Client: Which surface of the target does this nanobody cover?

Consultant: The target is an anti-sigma factor antagonist from Streptosporangiales. The binder covers a strand near its N terminus and a neighbouring helix, where a phenylalanine sits beside a run of acidic residues. All the structures and binding effects here come from computation, not measurement.

Client: The target sequence is: MKLRLARRSLSGAVVVAVEGELDLFTAPFLRDEVRDAIKQDGAVLVLDLTSLSFMDSSGLSVLIEAWRLATSEGGGVTLAAPQAPVARILRTTGLDRRIKVYPDVDTAILGHPE

The starting binder, numbered sequentially rather than by an antibody scheme, is: EVQLVESGGGVVQPGRSLRLSCAASGFTISSYYMHWVRQAPGKGLEWIGNIYPRGSTFYNPSLKSLVTISRDDSTNTLYLQMNSLRAEDTAIYYCARPSEPGYYDLEFAYWGKGTLVTVSS

Predicted structure:
């Protein structure tokens, strides 16, 4: 069970890098991080999924909650660089139509309205 | 050298409150995500909660109403306030620190020796 998170601000967005695995045990810690990041640093959020190797339904639930919270605070969520297994889950669940996915952090930042 | 020393444990009656301390040396406590963890007799480790470098706190949902984590940066000390203690709260309580400052990591590199809390009539 492994999760590492790193937060940075870039070009008016808050970028949270998610490394490791999102499952029943680790997903709550990402939820806490997203809540803190939106409160402290802003609601224009990018989740960098470059190093995310696994995600189940617990992880999907946190992505949906993140999107709802960021939107309610006047921002939104975009996803950057998911690996093939994670990208497949986003596609098959249809979540990628609601939360936009981009090939890298820079394009994910530009994906936010103004 | 990094040291974490817990204190404040002891025998308490059910329903009472107790505050545990974790004195840190060798590093600045506010630079790290600091955690409280406990281990009841015959059980595995149970995460209690944490405090972020900038002061936000988060808790295990099963314990959220019973505990409060705080930090005094001037004394470099972490606290765990526990209320309405029950027999099932009998455990060794540890404070723990990740290996790197400023990164959230669930693998803790440094632990205190623990302080025993026994809740009994």
């Amino acid at each position: 069970m492994k999760l590492r998170l790193a937060r940075r601000s870039l070009s008016g967005a808050v970028v949270v890098a998610v490394e490791g695995e999102l499952d029943l045990f680790t997903a709550p810690f990402l939820r806490d991080e997203v809540r803190d990041a939106i409160k402290q640093d802003g609601a224009v959020l990018v989740l960098d999924l470059t190093s995310l190797s696994f995600m189940d339904s617990s992880g999907l639930s946190v992505l949906i909650e993140a999107w709802r919270l960021a939107t309610s605070e006047g921002g939104g969520v975009t996803l950057a660089a998911p690996q093939a297994p994670v990208a497949r889950i986003l596609r098959t669940t249809g979540l990628d139509r609601r939360i936009k996915v981009y090939p890298d952090v820079d394009t994910a930042i530009l994906g936010h309205p103004e | 050298e990094v040291q974490l020393v817990e204190s404040g444990g002891g025998v308490v009656q059910p329903g009472r409150s107790l505050r545990l301390s974790c004195a840190a040396s060798g590093f600045t406590i506010s630079s790290y995500y600091m955690h409280w963890v406990r281990q009841a007799p015959g059980k595995g480790l149970e995460w209690i909660g944490n405090i972020y470098p900038r002061g936000s706190t988060f808790y295990n949902p099963s314990l959220k109403s019973l505990v409060t984590i705080s930090r005094d940066d001037s004394t470099n000390t972490l606290y765990l306030q526990m209320n309405s203690l029950r027999a099932e709260d009998t455990a060794i309580y540890y404070c723990a620190r990740p290996s790197e400052p400023g990164y959230y990591d669930l693998e803790f590199a440094y632990w205190g020796k623990g302080t025993l809390v026994t809740v009994s009539s």

How do they meet?

Consultant: The binder's CDR3 lies along the strand, with Y103 against target R4 and A6, and Y104 making a backbone hydrogen bond to target L5. Binder Y104, L106 and framework W47 gather around target F29. In CDR2, Y52, S56 and F58 face the acidic helix, while R54 forms a salt bridge with target D41.

Client: Does D to P at position 105, in CDR3, give a tighter or a looser binder than the start?

Consultant: Looser, by prediction. D105 only grazes target L3 and R4, whereas proline rests against target L3 and F29. However, the backbone bond to target L5 shifts from binder Y104 to Y103, which loses touch with target R4. Rigid proline may be forcing the loop out of register.

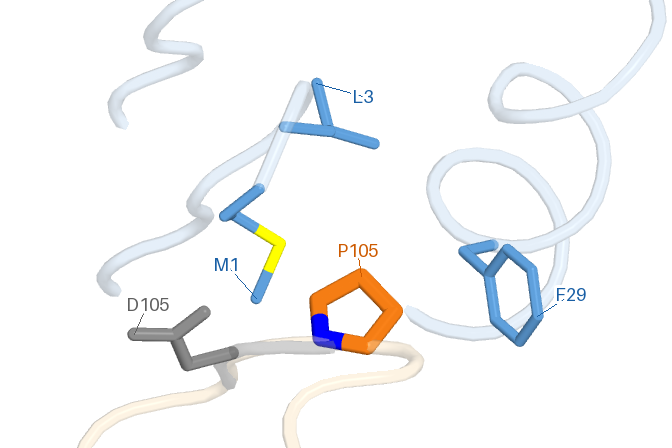
D to P at position 105 near target M1, L3 and F29, with the old binder overlaid on the new pose, the old side chain gray, the new one orange and target residues blue. Throughout, dashed lines are the polar contacts of just the one model drawn; the text counts only contacts that most of the models share.

Client: Should S to D at position 56, in CDR2, count as a gain of binding?

Consultant: No, a large loss is predicted. S56 hydrogen-bonds to target D36, and the aspartate design has no reliable bound arrangement. Repulsion between the carboxylates is a likely cause.

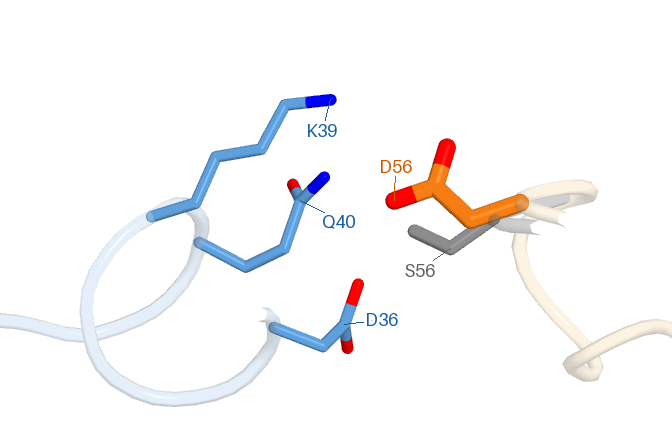
S to D at position 56, with target D36, K39 and Q40.

Client: Suppose I claim that F to L at position 58, in CDR2, binds better. Do you agree?

Consultant: I disagree; it is expected to bind far worse. The F58 ring lies against target D32 and D36. With leucine, the binder cannot be placed with confidence, perhaps because it needs that broad, flat surface against the helix.

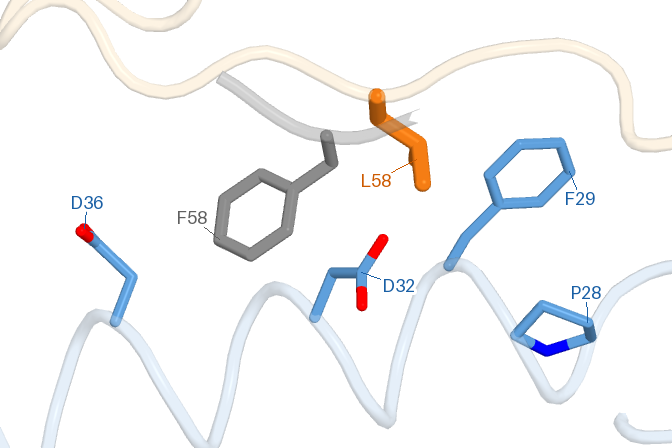
F to L at position 58, with target P28, F29, D32 and D36.

Client: How would you classify L to R at position 106, in CDR3?

Consultant: As strongly affinity-reducing in the predictions. L106 makes a hydrophobic contact with target F29, and arginine leaves the docking uncertain. A charged group probably suits that nonpolar spot poorly.

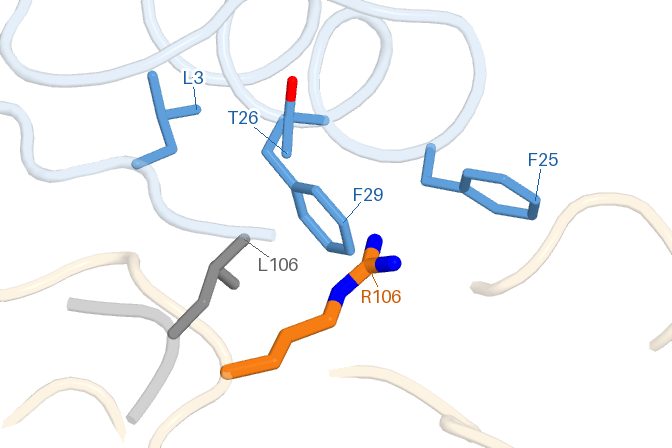
L to R at position 106, overlaid on the earlier design's pose, with target L3, F25, T26 and F29.

Client: Is the design with S to E at position 99, in CDR3, tighter or looser?

Consultant: Neither; computed affinity is about the same. Neither side chain keeps a lasting contact with the target, which may be why the charge matters little. The start remains the running best.

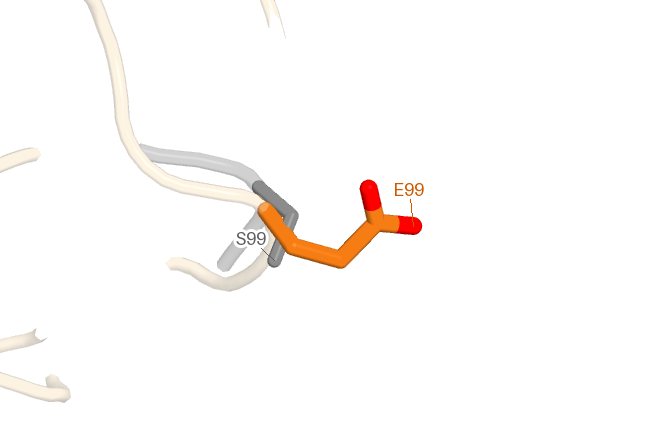
S to E at position 99, with no target residue close enough to draw.

Client: Does Y to K at position 52, in CDR2, gain binding?

Consultant: Yes, a gain is predicted, and it becomes the running best. Y52 hydrogen-bonds to target E33 and touches D36. Lysine instead forms salt bridges with target D32, E33 and D36, which plausibly outweigh its closeness to the positive target R7. Binder Y33 now meets target E33 with a hydrogen bond, and binder F58 trades target D36 for P28.

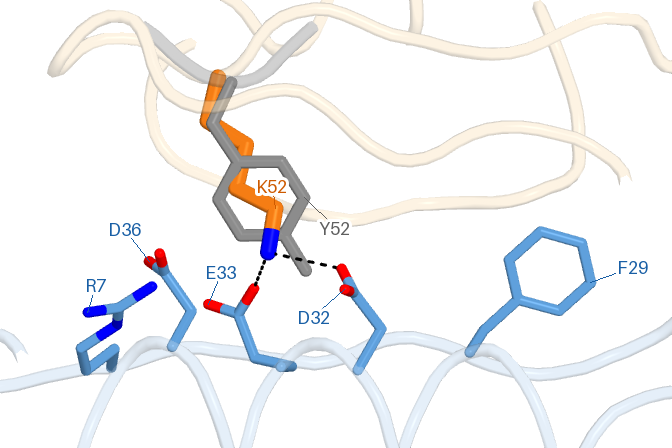
Y to K at position 52, with target R7, D32, E33 and D36.

Client: Would you agree that S to K at position 56 improves on that running best?

Consultant: No; modelled binding is far worse. The hydrogen bond to target D36 becomes a salt bridge, so the contacts alone do not explain the drop. Since both charges fare badly here, I infer that the site prefers something small and neutral.

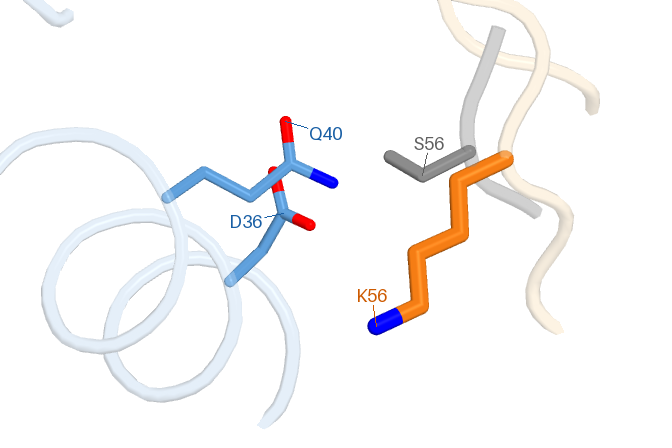
S to K at position 56, with target D36 and Q40.

Client: Is L to Y at position 106 affinity-enhancing, affinity-reducing or neutral?

Consultant: Affinity-reducing, as computed. In the running best, L106 touches target L3 and F29 and makes a backbone bond to L3. Tyrosine keeps these and reaches target K2 and T26, but binder K52 and Y104 both lose their hold on target E33. The added bulk may disturb the fit elsewhere.

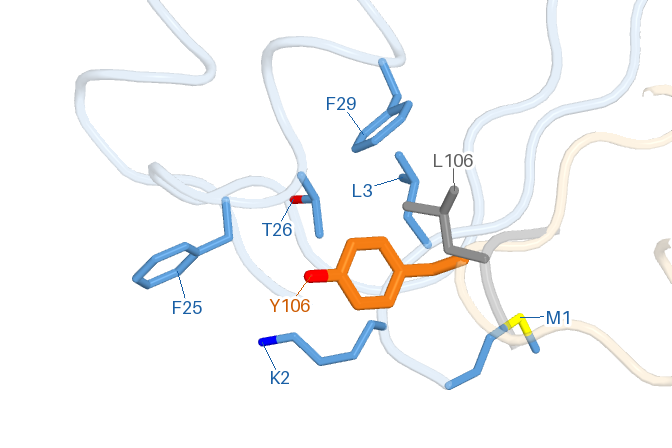
L to Y at position 106, with target K2, L3, T26 and F29.

Client: Does F to R at position 58 tighten or loosen binding?

Consultant: It is predicted to loosen it greatly. F58 now lies across target P28, F29 and D32, and arginine yields no dependable placement. Nearby acids apparently do not make a positive charge a substitute for the ring.

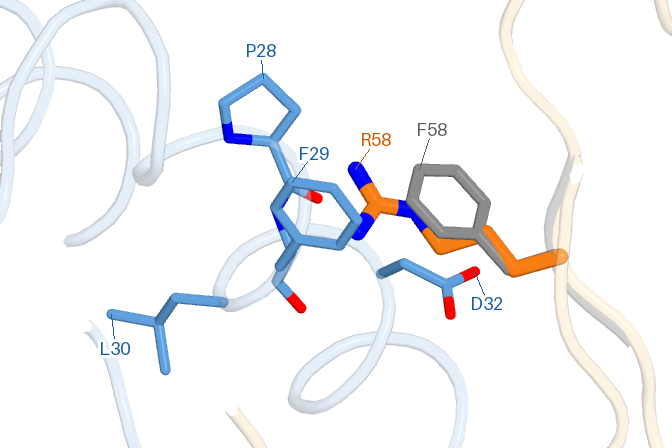
F to R at position 58, overlaid on the earlier design's pose, with target P28, F29, L30 and D32.

Client: Is Y to L at position 104, in CDR3, a gain-of-binding substitution?

Consultant: Yes, it gains predicted binding and joins K52 in the running best. Leucine keeps the backbone bond to target L5 and the packing against target L5 and F29, giving up the tyrosine's contact with target E33. Binder K52 loses its bridge to target E33 but also escapes target R7. Leucine may simply fit the nonpolar space between strand and helix better.

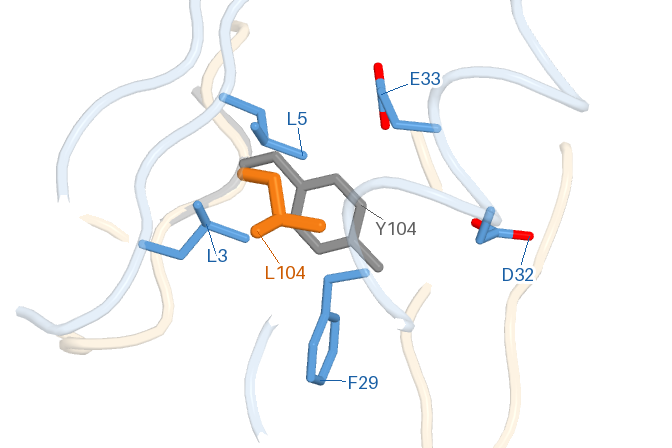
Y to L at position 104, with target L3, L5, F29 and E33.

Client: Say I claim that F to Y at position 58 makes a better binder. Agree or disagree?

Consultant: Disagree; it is modelled as about equal, so F58 stays. Tyrosine still covers target F29 and D32, though not P28. Keeping the aromatic ring seems to preserve what matters.

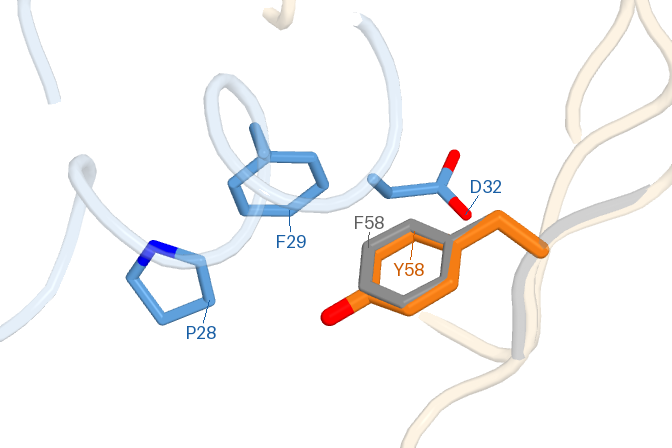
F to Y at position 58, with target P28, F29 and D32.

Client: With L104 in place, how do you classify F to R at position 58?

Consultant: As sharply reducing predicted affinity. Arginine touches target P28 and D32 but lacks the ring's contact with target F29. Binder K52 gains a salt bridge to target D36, while binder R54 loses its own to target D41. This again suggests that the ring helps seat CDR2.

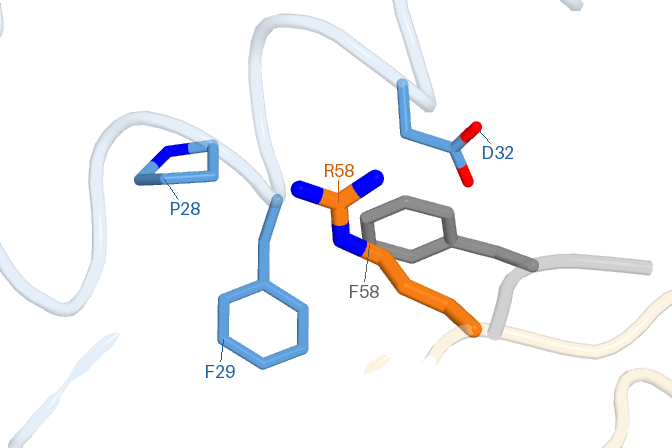
F to R at position 58, with target P28, F29 and D32.

Client: Against the running best, is L to W at position 106 tighter or looser?

Consultant: Looser, in the predictions. Tryptophan keeps the leucine's contact with target F29 and adds target M1, but binder L104 comes away from F29. A large ring here may crowd out its neighbour.

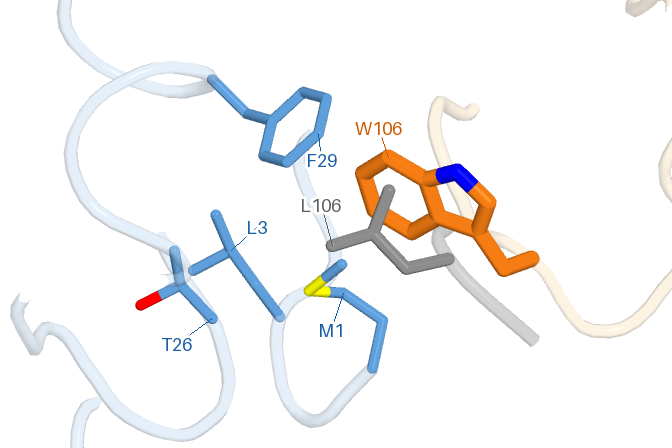
L to W at position 106, with target M1, L3, T26 and F29.

Client: Should E to L at position 107, in CDR3, be considered a gain?

Consultant: No, it is expected to lose binding. E107 merely brushes target M1, and leucine finds no stable partner. Such sparse contacts leave the loss unexplained.

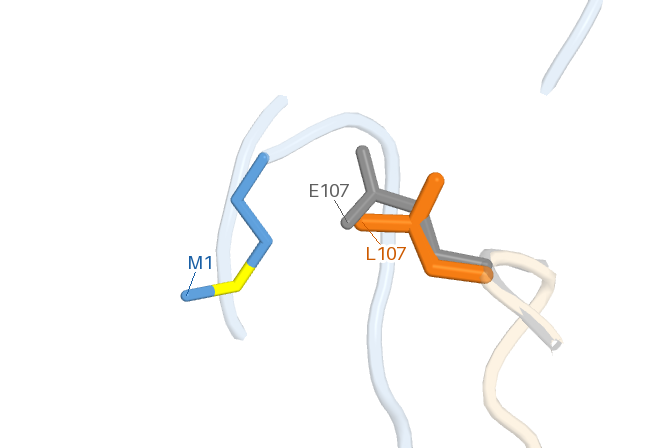
E to L at position 107, with target M1.

Client: Do you agree that L to V at position 104 beats the running best?

Consultant: I disagree; computed binding is far worse. Valine retains the backbone bond to target L5 and still touches target L5 and F29, so the contacts offer no clear reason. Its shorter, beta-branched side chain may fill the space less well than leucine or tyrosine.

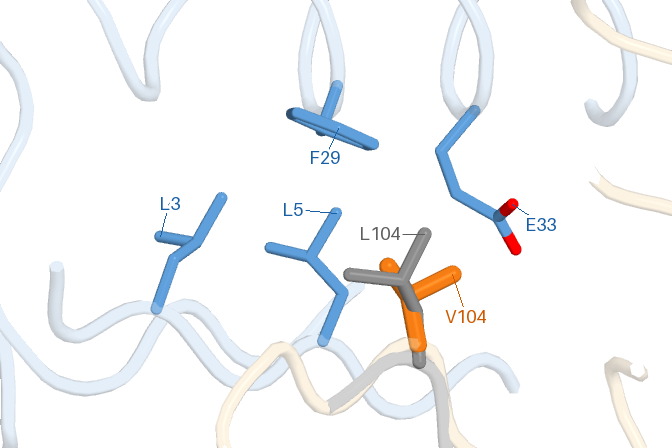
L to V at position 104, with target L3, L5, F29 and E33.

Client: Which class does Y to A at position 33, in CDR1, fall into?

Consultant: Affinity-reducing, by a large predicted margin. Binder Y33 leans on target E33 and hydrogen-bonds to it, while alanine makes no lasting contact. New contacts from binder K52 to target D36 and binder L106 to target L3 apparently cannot compensate.

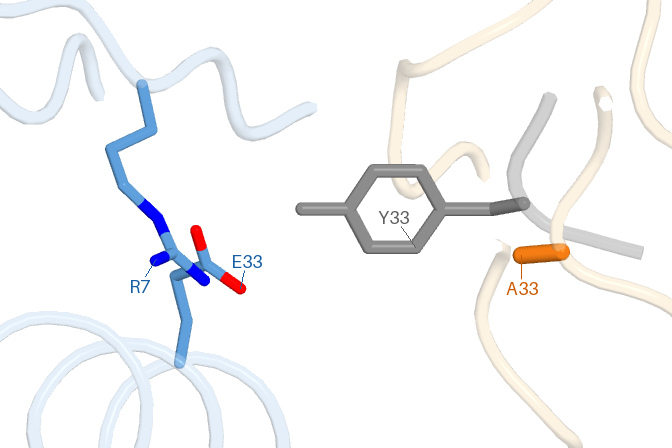
Y to A at position 33, with target R7 and E33.

Client: And F to V at position 58: tighter or looser?

Consultant: Far looser, as modelled. Phenylalanine spans target P28, F29 and D32, whereas the valine design has no trustworthy bound structure. Valine is probably too small to cover that stretch of helix.

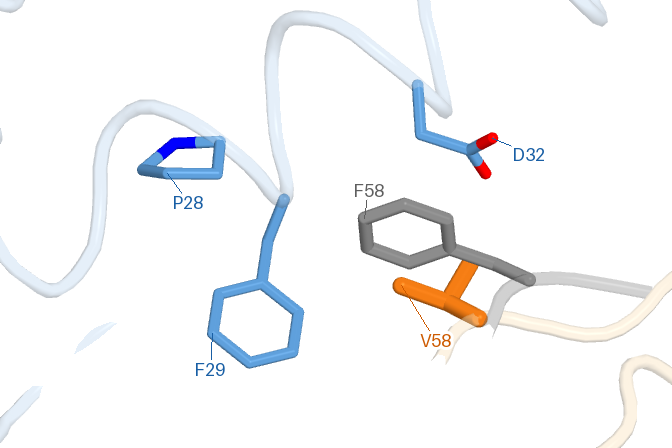
F to V at position 58, with target P28, F29 and D32.

Client: Does L to Y at position 106 gain binding now that position 104 is leucine?

Consultant: No, the predicted loss is large. Tyrosine touches target F29 just as leucine does, but binder L104 loses its contact there. As with tryptophan, crowding is a reasonable inference.

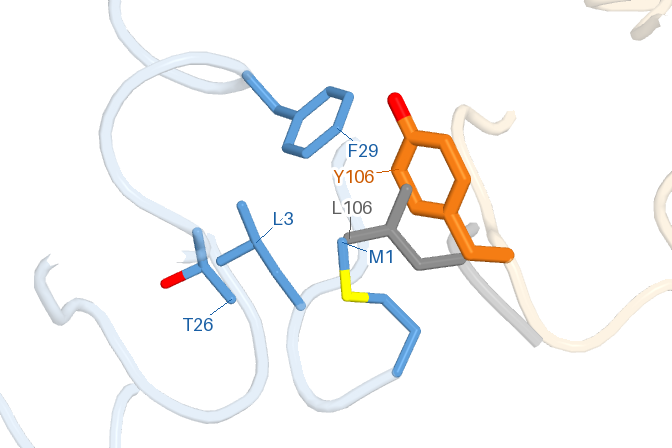
L to Y at position 106, with target M1, L3, T26 and F29.

Client: Take the claim that E to G at position 100, in CDR3, binds better. Agree or disagree?

Consultant: Agree; it is predicted to bind better and becomes the running best. E100 forms a salt bridge with target R4, and glycine has no persistent contact. Elsewhere, though, binder R54 settles against target Q40 with a hydrogen bond, and binder L106 reaches target L3. Glycine's flexibility may let the binder seat more comfortably.

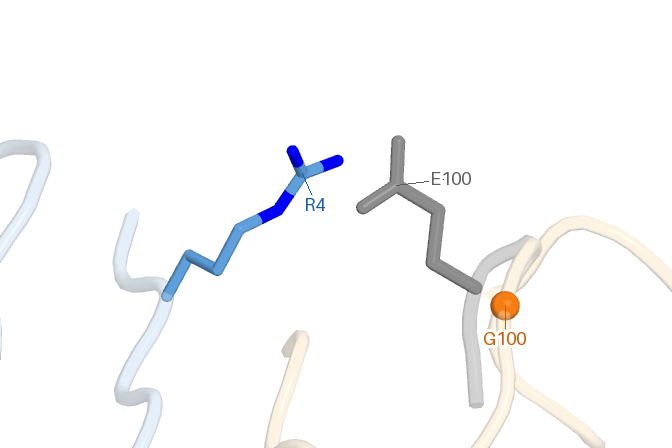
E to G at position 100, with target R4.

Client: Which design is best overall?

Consultant: The one combining Y to K at position 52, Y to L at position 104 and E to G at position 100. It is predicted to bind far better than the start, with a confidently modelled interface.

Its sequence is: EVQLVESGGGVVQPGRSLRLSCAASGFTISSYYMHWVRQAPGKGLEWIGNIKPRGSTFYNPSLKSLVTISRDDSTNTLYLQMNSLRAEDTAIYYCARPSGPGYLDLEFAYWGKGTLVTVSS

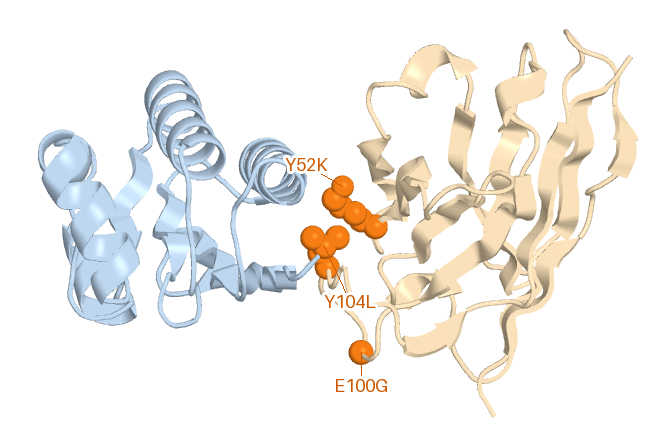
The whole final complex, with the target pale blue, the binder pale orange and the side chains that differ from the start as orange spheres.

Client: So what does this target want from a binder?

Consultant: The predictions favor a hydrophobic cluster around target F29, made of binder W47, an aromatic ring at 58, and leucines at 104 and 106. Those leucines also make backbone bonds to target L5 and L3, while binder Y103 and D105 engage target R4. Glycine is preferred to glutamate at binder position 100.

Along the acidic helix, they favor binder K52 paired with target D32, binder Y33 bonded to target E33, and a small, neutral S56 facing target D36. Binder R54 reaches target Q40 and D41, although no substitution tests it.

They disfavor a charge at binder position 56, a nonaromatic residue at 58, alanine at 33, valine at 104, proline at 105, arginine or a bulky ring at 106, and leucine at 107. Across these designs, an added contact or salt bridge seems to help only when the rest of the interface still fits.